Student: The target is GlcNAc-PI de-N-acetylase from Gammaproteobacteria: MTKVLVVAPHPDDETLGCGGTLLKHKAAGDEIHWLIASCMDPSQGYSDAQISERERIISQVSKSYAFDSVTQLQYVAGRLDTYSTGTLVSDFKCCLERIQPDTLYLPYKYDVHTDHAVVFNAMVSASKSFRAPYVKRWLAYETLSESEFSLDPLNVHFNPNVFVDVSHFRKAKLSICLLYHTEIFAHPFPRSVEAVNAKLTLRGAQCNVDAAESFVLLKEIL

The starting binder is this nanobody: QVQLVESGGGMVQPGGSLRLSCAASGFLISKVDRSWVRRAPGKGPEWVSVIAVSLGHTSYADSVEGRFTISRDNAKNTLYLQMNSLKPEDTALYYCARYEPIPGGYREYWGQGTQVTVSS

Co-folded model of the target and the binder:
Amino acid sequence: MTKVLVVAPHPDDETLGCGGTLLKHKAAGDEIHWLIASCMDPSQGYSDAQISERERIISQVSKSYAFDSVTQLQYVAGRLDTYSTGTLVSDFKCCLERIQPDTLYLPYKYDVHTDHAVVFNAMVSASKSFRAPYVKRWLAYETLSESEFSLDPLNVHFNPNVFVDVSHFRKAKLSICLLYHTEIFAHPFPRSVEAVNAKLTLRGAQCNVDAAESFVLLKEIL
Amino acid sequence: QVQLVESGGGMVQPGGSLRLSCAASGFLISKVDRSWVRRAPGKGPEWVSVIAVSLGHTSYADSVEGRFTISRDNAKNTLYLQMNSLKPEDTALYYCARYEPIPGGYREYWGQGTQVTVSS
Repeated sequence: MTKVLVVAPHPDDETLGCGGTLLKHKAAGDEIHWLIASCMDPSQGYSDAQISERERIISQVSKSYAFDSVTQLQYVAGRLDTYSTGTLVSDFKCCLERIQPDTLYLPYKYDVHTDHAVVFNAMVSASKSFRAPYVKRWLAYETLSESEFSLDPLNVHFNPNVFVDVSHFRKAKLSICLLYHTEIFAHPFPRSVEAVNAKLTLRGAQCNVDAAESFVLLKEIL
Repeated sequence: QVQLVESGGGMVQPGGSLRLSCAASGFLISKVDRSWVRRAPGKGPEWVSVIAVSLGHTSYADSVEGRFTISRDNAKNTLYLQMNSLKPEDTALYYCARYEPIPGGYREYWGQGTQVTVSS
């Protein structure tokens, strides 16, 4: 029985990176918990209607996965680097202590979106083994439109070493992606059903299954 | 100019069926994911269903899954919603919606809506 915490800088990152894997955990009888680090804020020009729609989408996505809990923090999306590290680490520690997960899914540190690195670093700090002895496994997920868009010539390429067969969950993942109807748009938009499906197929081809999600195993304590 | 015109609403008894249509002009529905949204009396908008450009993938709100079917006819530039096993809680003004990405968010396009009333 695995107790999973998926950490999403923004709503949709958990589905883009882990949608099939989260469904597979749930089908196996594991607990799945969702931590959302950021929120939409009116100071960014979002209307009350847009904020309400985001909350409705979060509710529908939570129901679709049957998440055992959802924690929504209030850091302004796109601005996580403006908050003190101590504040983020403290909130992440509180979440870890409440859930006591054995497995963490984290955004990839070198994703092009700056919030992903902030969330990664804060959770790694919060989950030090002597502070969180219950955490046994740390995995980084790739995020479509973030993990493959770097222009850094030093090559911070997402290089996965774990592949999860999600062949039976392909259709359900795509349906949950479409619940994010304000974030998913038709090709050539980088977050399209076409692109999500193509990534699943590519990762499947790398491990001889119909569809896969891939991860970097950062650390495991056996 | 983007226009969306919904039709096909009406009064129906519980357990009945209706088929809604949305005629689009000013853009091709074959190029854009399309949604049905509804607004029940005294409530805000509730997303109902979407059909994606790619391979006709669809998604539905839990409350209508298994009872409603979204489809499209690209030649007629028209979106459809087949509603079966209708319940009183399905009573609402139904809109077809198109969402378009813009910097910092998205733009919404809605039609005038078509009223569906489910009552005995």

Tutor: All the structures and outcomes here are computed predictions, and none has been tested experimentally.

Student: Is S54→K in the binder an upgrade over the starting design?

Tutor: No, it's a large downgrade in predicted binding. S54, in CDR2, rests against the target's helical residues V193 and E194. Lysine might seem a good partner for that glutamate, but the variant cannot be placed reliably on the target. The long side chain may not fit, though that is only an inference. The starting sequence remains the working design.

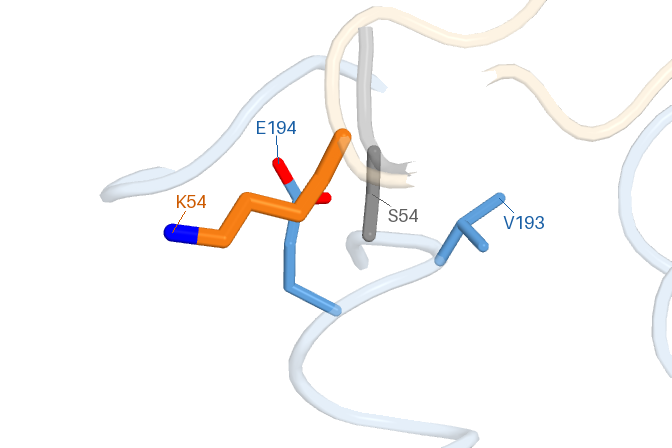
S54→K is overlaid on the earlier design's pose, with the old side chain gray, the new one orange, and target residues V193 and E194 blue. Here and below, any dashes link polar atoms that lie close in one sampled model; only those that persist from model to model count as bonds in the text.

Student: How does G105→T look for binding?

Tutor: Unremarkable, with predicted binding about the same. This CDR3 glycine has no stable contact, while threonine reaches the target's loop residue Y46. That extra touch seems to be worth little, and G105 stays.

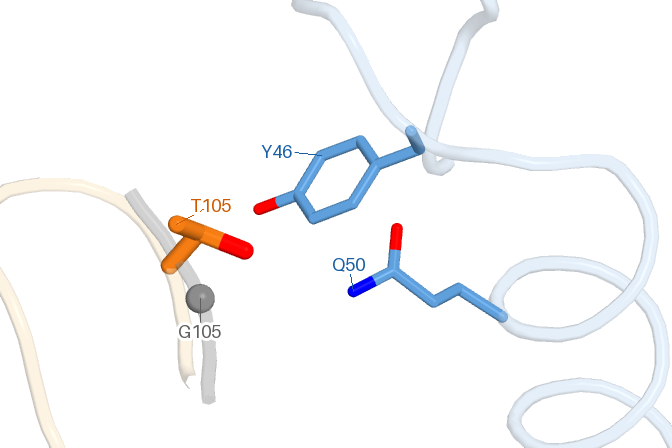
G105→T is shown with target residues Y46 and Q50.

Student: Does H57→I raise, lower or preserve binding?

Tutor: It raises predicted binding greatly. In CDR2, histidine lies against the target's L174 and V193, whereas isoleucine lies against L174 and L178. A branched, nonpolar side chain probably suits these helical leucines better than a polar ring does. Elsewhere, binder D33 now meets target A186 and binder L55 meets target N197, while binder S54 leaves target V193. I57 joins the working design.

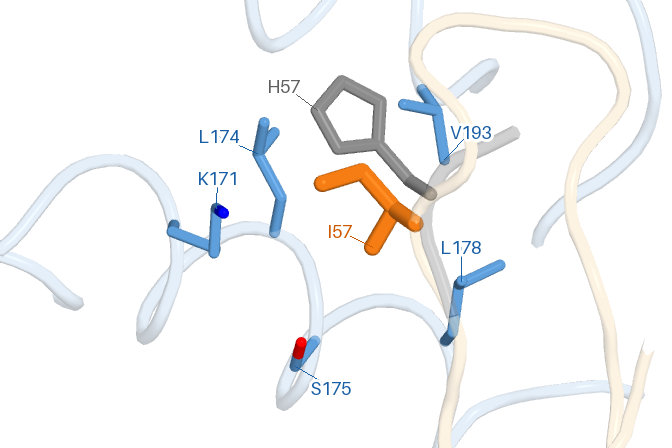
H57→I is shown with target residues K171, L174, S175, L178 and V193.

Student: Is D33→N tolerated without loss of affinity?

Tutor: Yes, and predicted affinity even improves. The CDR1 aspartate rests on the target's A186, while asparagine hydrogen-bonds to the backbone of I184 in the same target loop. The two side chains are similar in size, but the amide is neutral and can donate a hydrogen bond, which plausibly explains the gain. Binder S54 also gains a hydrogen bond to target E194, and binder V50 and S59 reach target H181 and L179, respectively. N33 is carried forward.

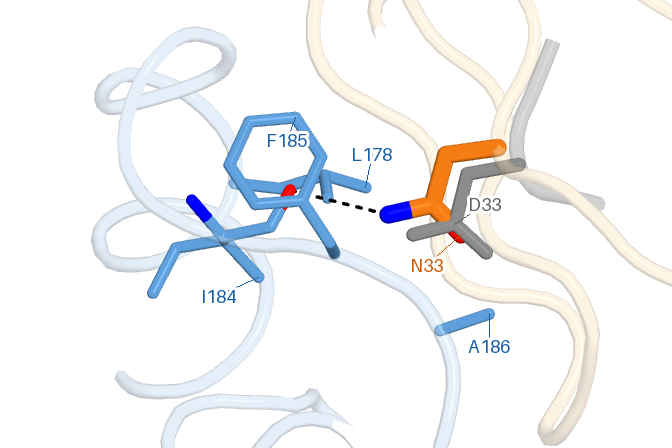
D33→N is shown with target residues L178, I184, F185 and A186.

Student: Is N33→V + P101→K an upgrade over the working design?

Tutor: No, it's a predicted downgrade. Valine touches the target's F185 but gives up the hydrogen bond to its I184 backbone. In CDR3, lysine keeps proline's contacts with target F185 and F189 and adds a salt bridge to target E183. Binder D62 gains a hydrogen bond to target Q60, and binder Y99 loses target T182. Losing the asparagine's bond may outweigh the gains, but this step cannot assign the cost to either substitution. Neither is kept.

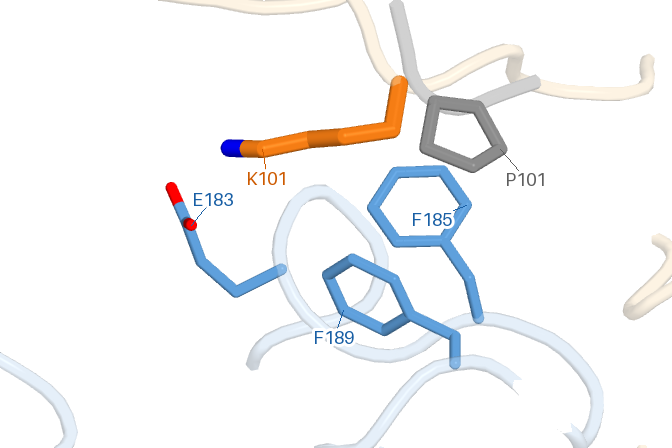
P101→K is shown with target residues E183, F185 and F189.

Student: How does S59→P look for binding?

Tutor: Poor; modelled binding deteriorates. This CDR2 serine hydrogen-bonds to the backbone of target S175 and sits against L178 and L179 on that helix. Proline keeps the leucine contacts but has no hydroxyl for the bond. Its rigid ring may also disturb its neighbors, since binder A52 loses target L178 and V193, and binder I57 also loses a contact it has with V193 in the working design. S59 stays.

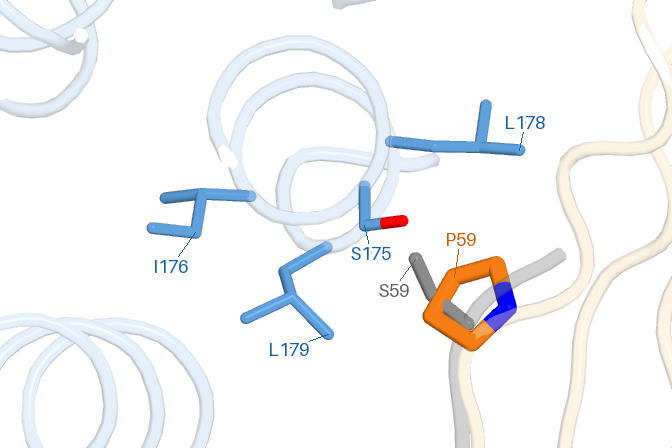
S59→P is shown with target residues S175, I176, L178 and L179.

Student: Does R34→M raise, lower or preserve binding?

Tutor: It preserves predicted binding. Neither residue at this CDR1 position makes a lasting contact with the target, which is probably why removing the charge matters little. Binder W47 loses its contact with target R56 at no evident cost. The working design keeps R34.

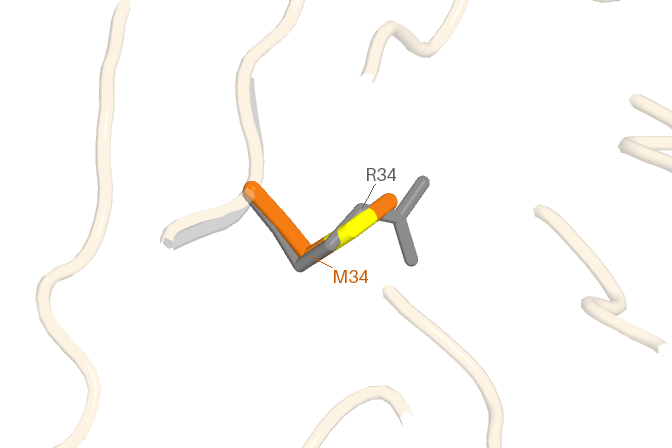
R34→M is shown with no target residue close enough to draw.

Student: Is G104→A tolerated without loss of affinity?

Tutor: Yes, with computed affinity essentially unchanged. Both glycine and alanine only graze the target's Y46 from CDR3, so the added methyl seems to have little to grip. A hydrogen bond appears between binder D62 and target Q60 without a clear benefit. The substitution is not carried forward.

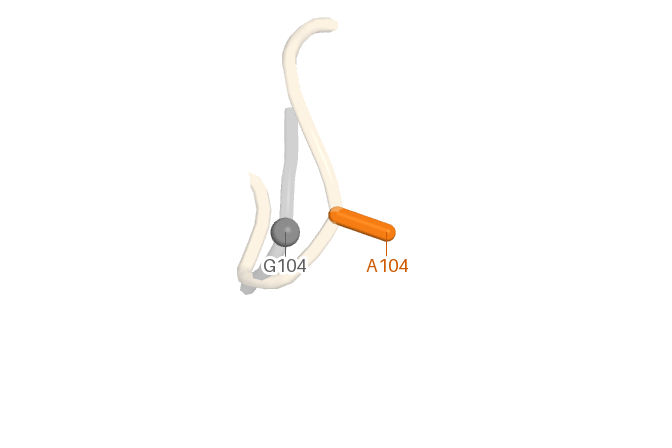
G104→A is shown with no target residue within drawing distance.

Student: Is E100→K an upgrade over the working design?

Tutor: No, it's a sideways move in the predictions. Either side chain at this CDR3 position just brushes the target's F185. Reversing the charge probably does little because neither has a charged partner on the target. E100 stays.

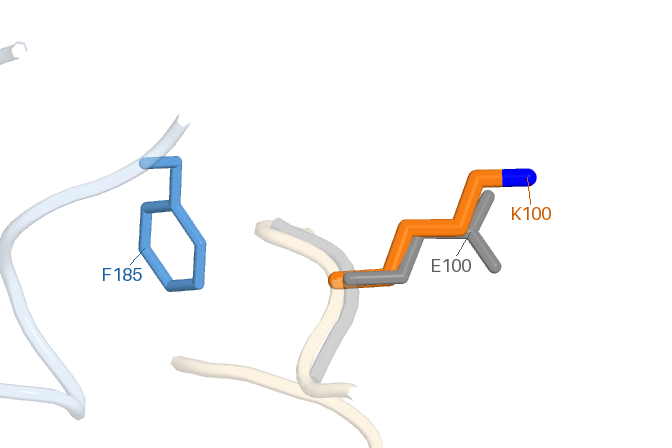
E100→K is shown with target residue F185.

Student: How does V53→A + Y99→S look for binding?

Tutor: Promising: predicted binding improves. In CDR2, valine rests on target A186, while alanine only skims target A186 and E194. In CDR3, tyrosine lies against target H181 and T182, while serine meets F185 instead. Binder N33 and Y106 also gain contact with target F185, and binder S54 settles against target E194, although binder V50 loses target H181 and binder Y106 loses target Q50. Smaller side chains may let the binder close around F185, but neither substitution can be credited alone. Both enter the working design.

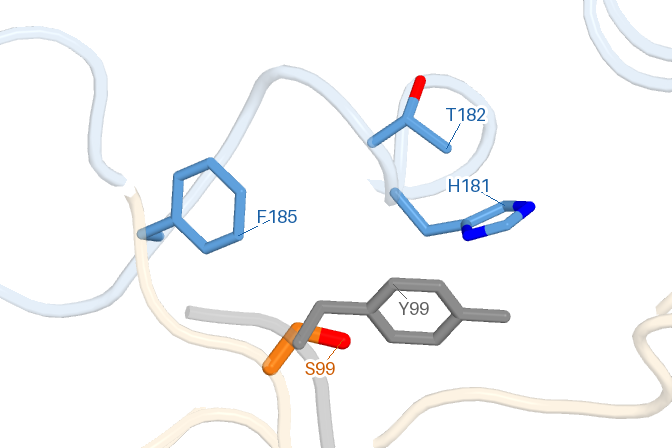
Y99→S is shown with target residues H181, T182 and F185.

Student: Does S59→F raise, lower or preserve binding?

Tutor: It lowers predicted binding. Like proline, phenylalanine still touches target L178 and L179 but cannot bond to the S175 backbone. Binder N33 also loses both its hydrogen bond to target I184 and its contact with target F185. In the binder's framework, W47 moves from target R56 to E53, and P45 picks up R56. The missing hydroxyl is a likely cause, perhaps compounded by a bulky ring shifting the binder. S59 stays.

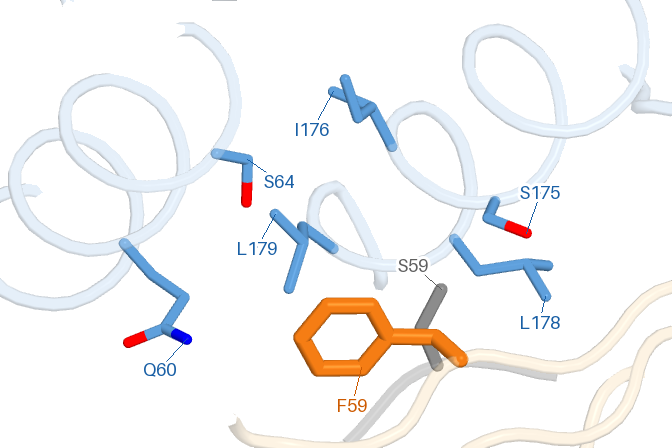
S59→F is shown with target residues Q60, S64, S175, I176, L178 and L179.

Student: Is S59→G + P101→A tolerated without loss of affinity?

Tutor: No, predicted affinity falls. Glycine loses the bond to target S175 and scarcely reaches target L178 and L179, and binder W47 loses L179 too. Alanine retains proline's contacts with target F185 and F189. The earlier substitutions at position 59 make the missing serine a reasonable suspect, but this step does not separate the two effects. Neither substitution is kept.

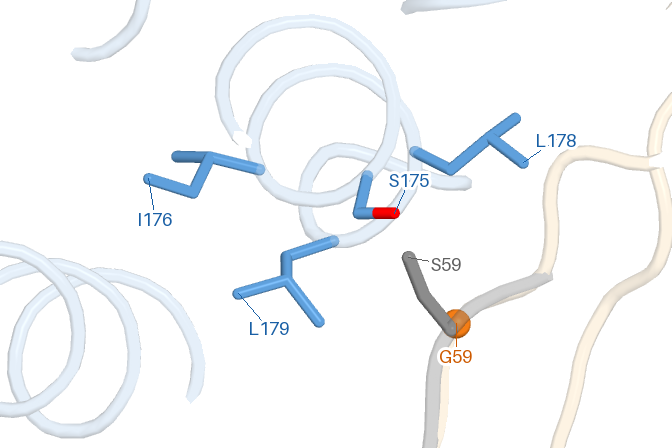
S59→G is shown with target residues S175, I176, L178 and L179.

Student: Is Y106→S an upgrade over the working design?

Tutor: No, it's a sideways move for modelled binding. The CDR3 tyrosine touches target T182 and F185, and serine keeps only F185. The ring and its T182 contact therefore appear dispensable, but removing them brings no gain, so Y106 stays.

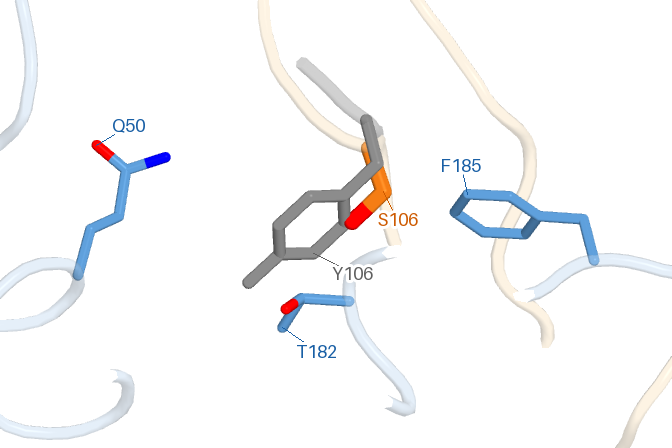
Y106→S is shown with target residues Q50, T182 and F185.

Student: How does A53→G look for binding?

Tutor: Poor; binding is predicted to weaken. Alanine lightly touches target A186 and E194, while glycine skims only E194. Binder W47, S54 and I57 lose their packing against target R56, E194 and S175, respectively, although binder D62 gains a backbone hydrogen bond with target Q60. Alanine's faint contacts hardly explain the drop, so glycine may instead be making CDR2 too flexible. A53 stays.

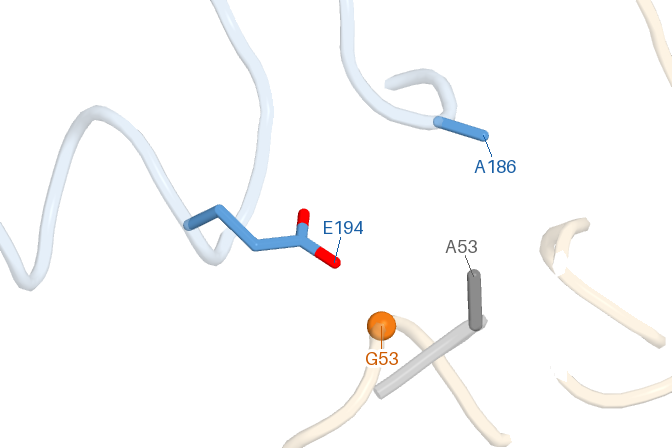
A53→G is shown with target residues A186 and E194.

Student: Which design ranks best overall?

Tutor: The one carrying D33→N + V53→A + H57→I + Y99→S. It has a confidently modelled interface and is predicted to bind far better than the starting design. Its sequence is: QVQLVESGGGMVQPGGSLRLSCAASGFLISKVNRSWVRRAPGKGPEWVSVIAASLGITSYADSVEGRFTISRDNAKNTLYLQMNSLKPEDTALYYCARSEPIPGGYREYWGQGTQVTVSS

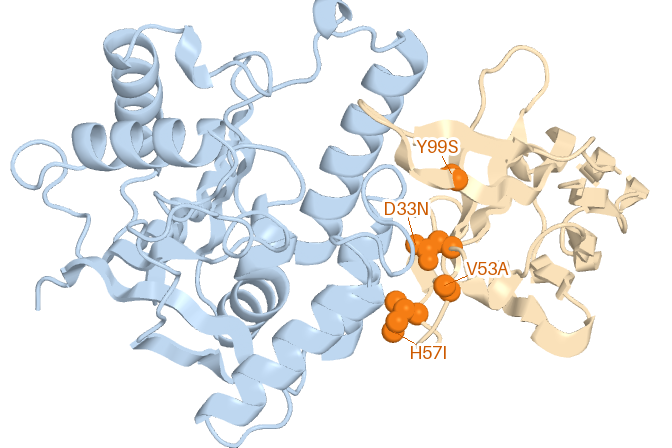
The whole final complex is shown with the target pale blue, the binder pale orange, and the side chains that differ from the start as orange spheres.

Student: What does this target want from a binder?

Tutor: The predictions favor a CDR2 that covers the target's helical patch of L174, L178 and V193 with nonpolar side chains, notably isoleucine at 57, supported by binder V50, A52 and L55. They also favor small polar residues that bond to the target's backbone: serine at 59 for S175 and asparagine at 33 for I184.

The target's loop residue F185 is surrounded by binder N33, S99, P101 and Y106, with serine at 99 favored in combination with alanine at 53. In the framework, W47 lies against target R56, L179 and H181, and D62 forms a salt bridge with target K63, though no step varies either position.

The predictions argue against lysine at 54, glycine at 53, and replacing the serine at 59. The substitutions tried at binder positions 34, 100, 104, 105 and 106 make little difference to expected binding.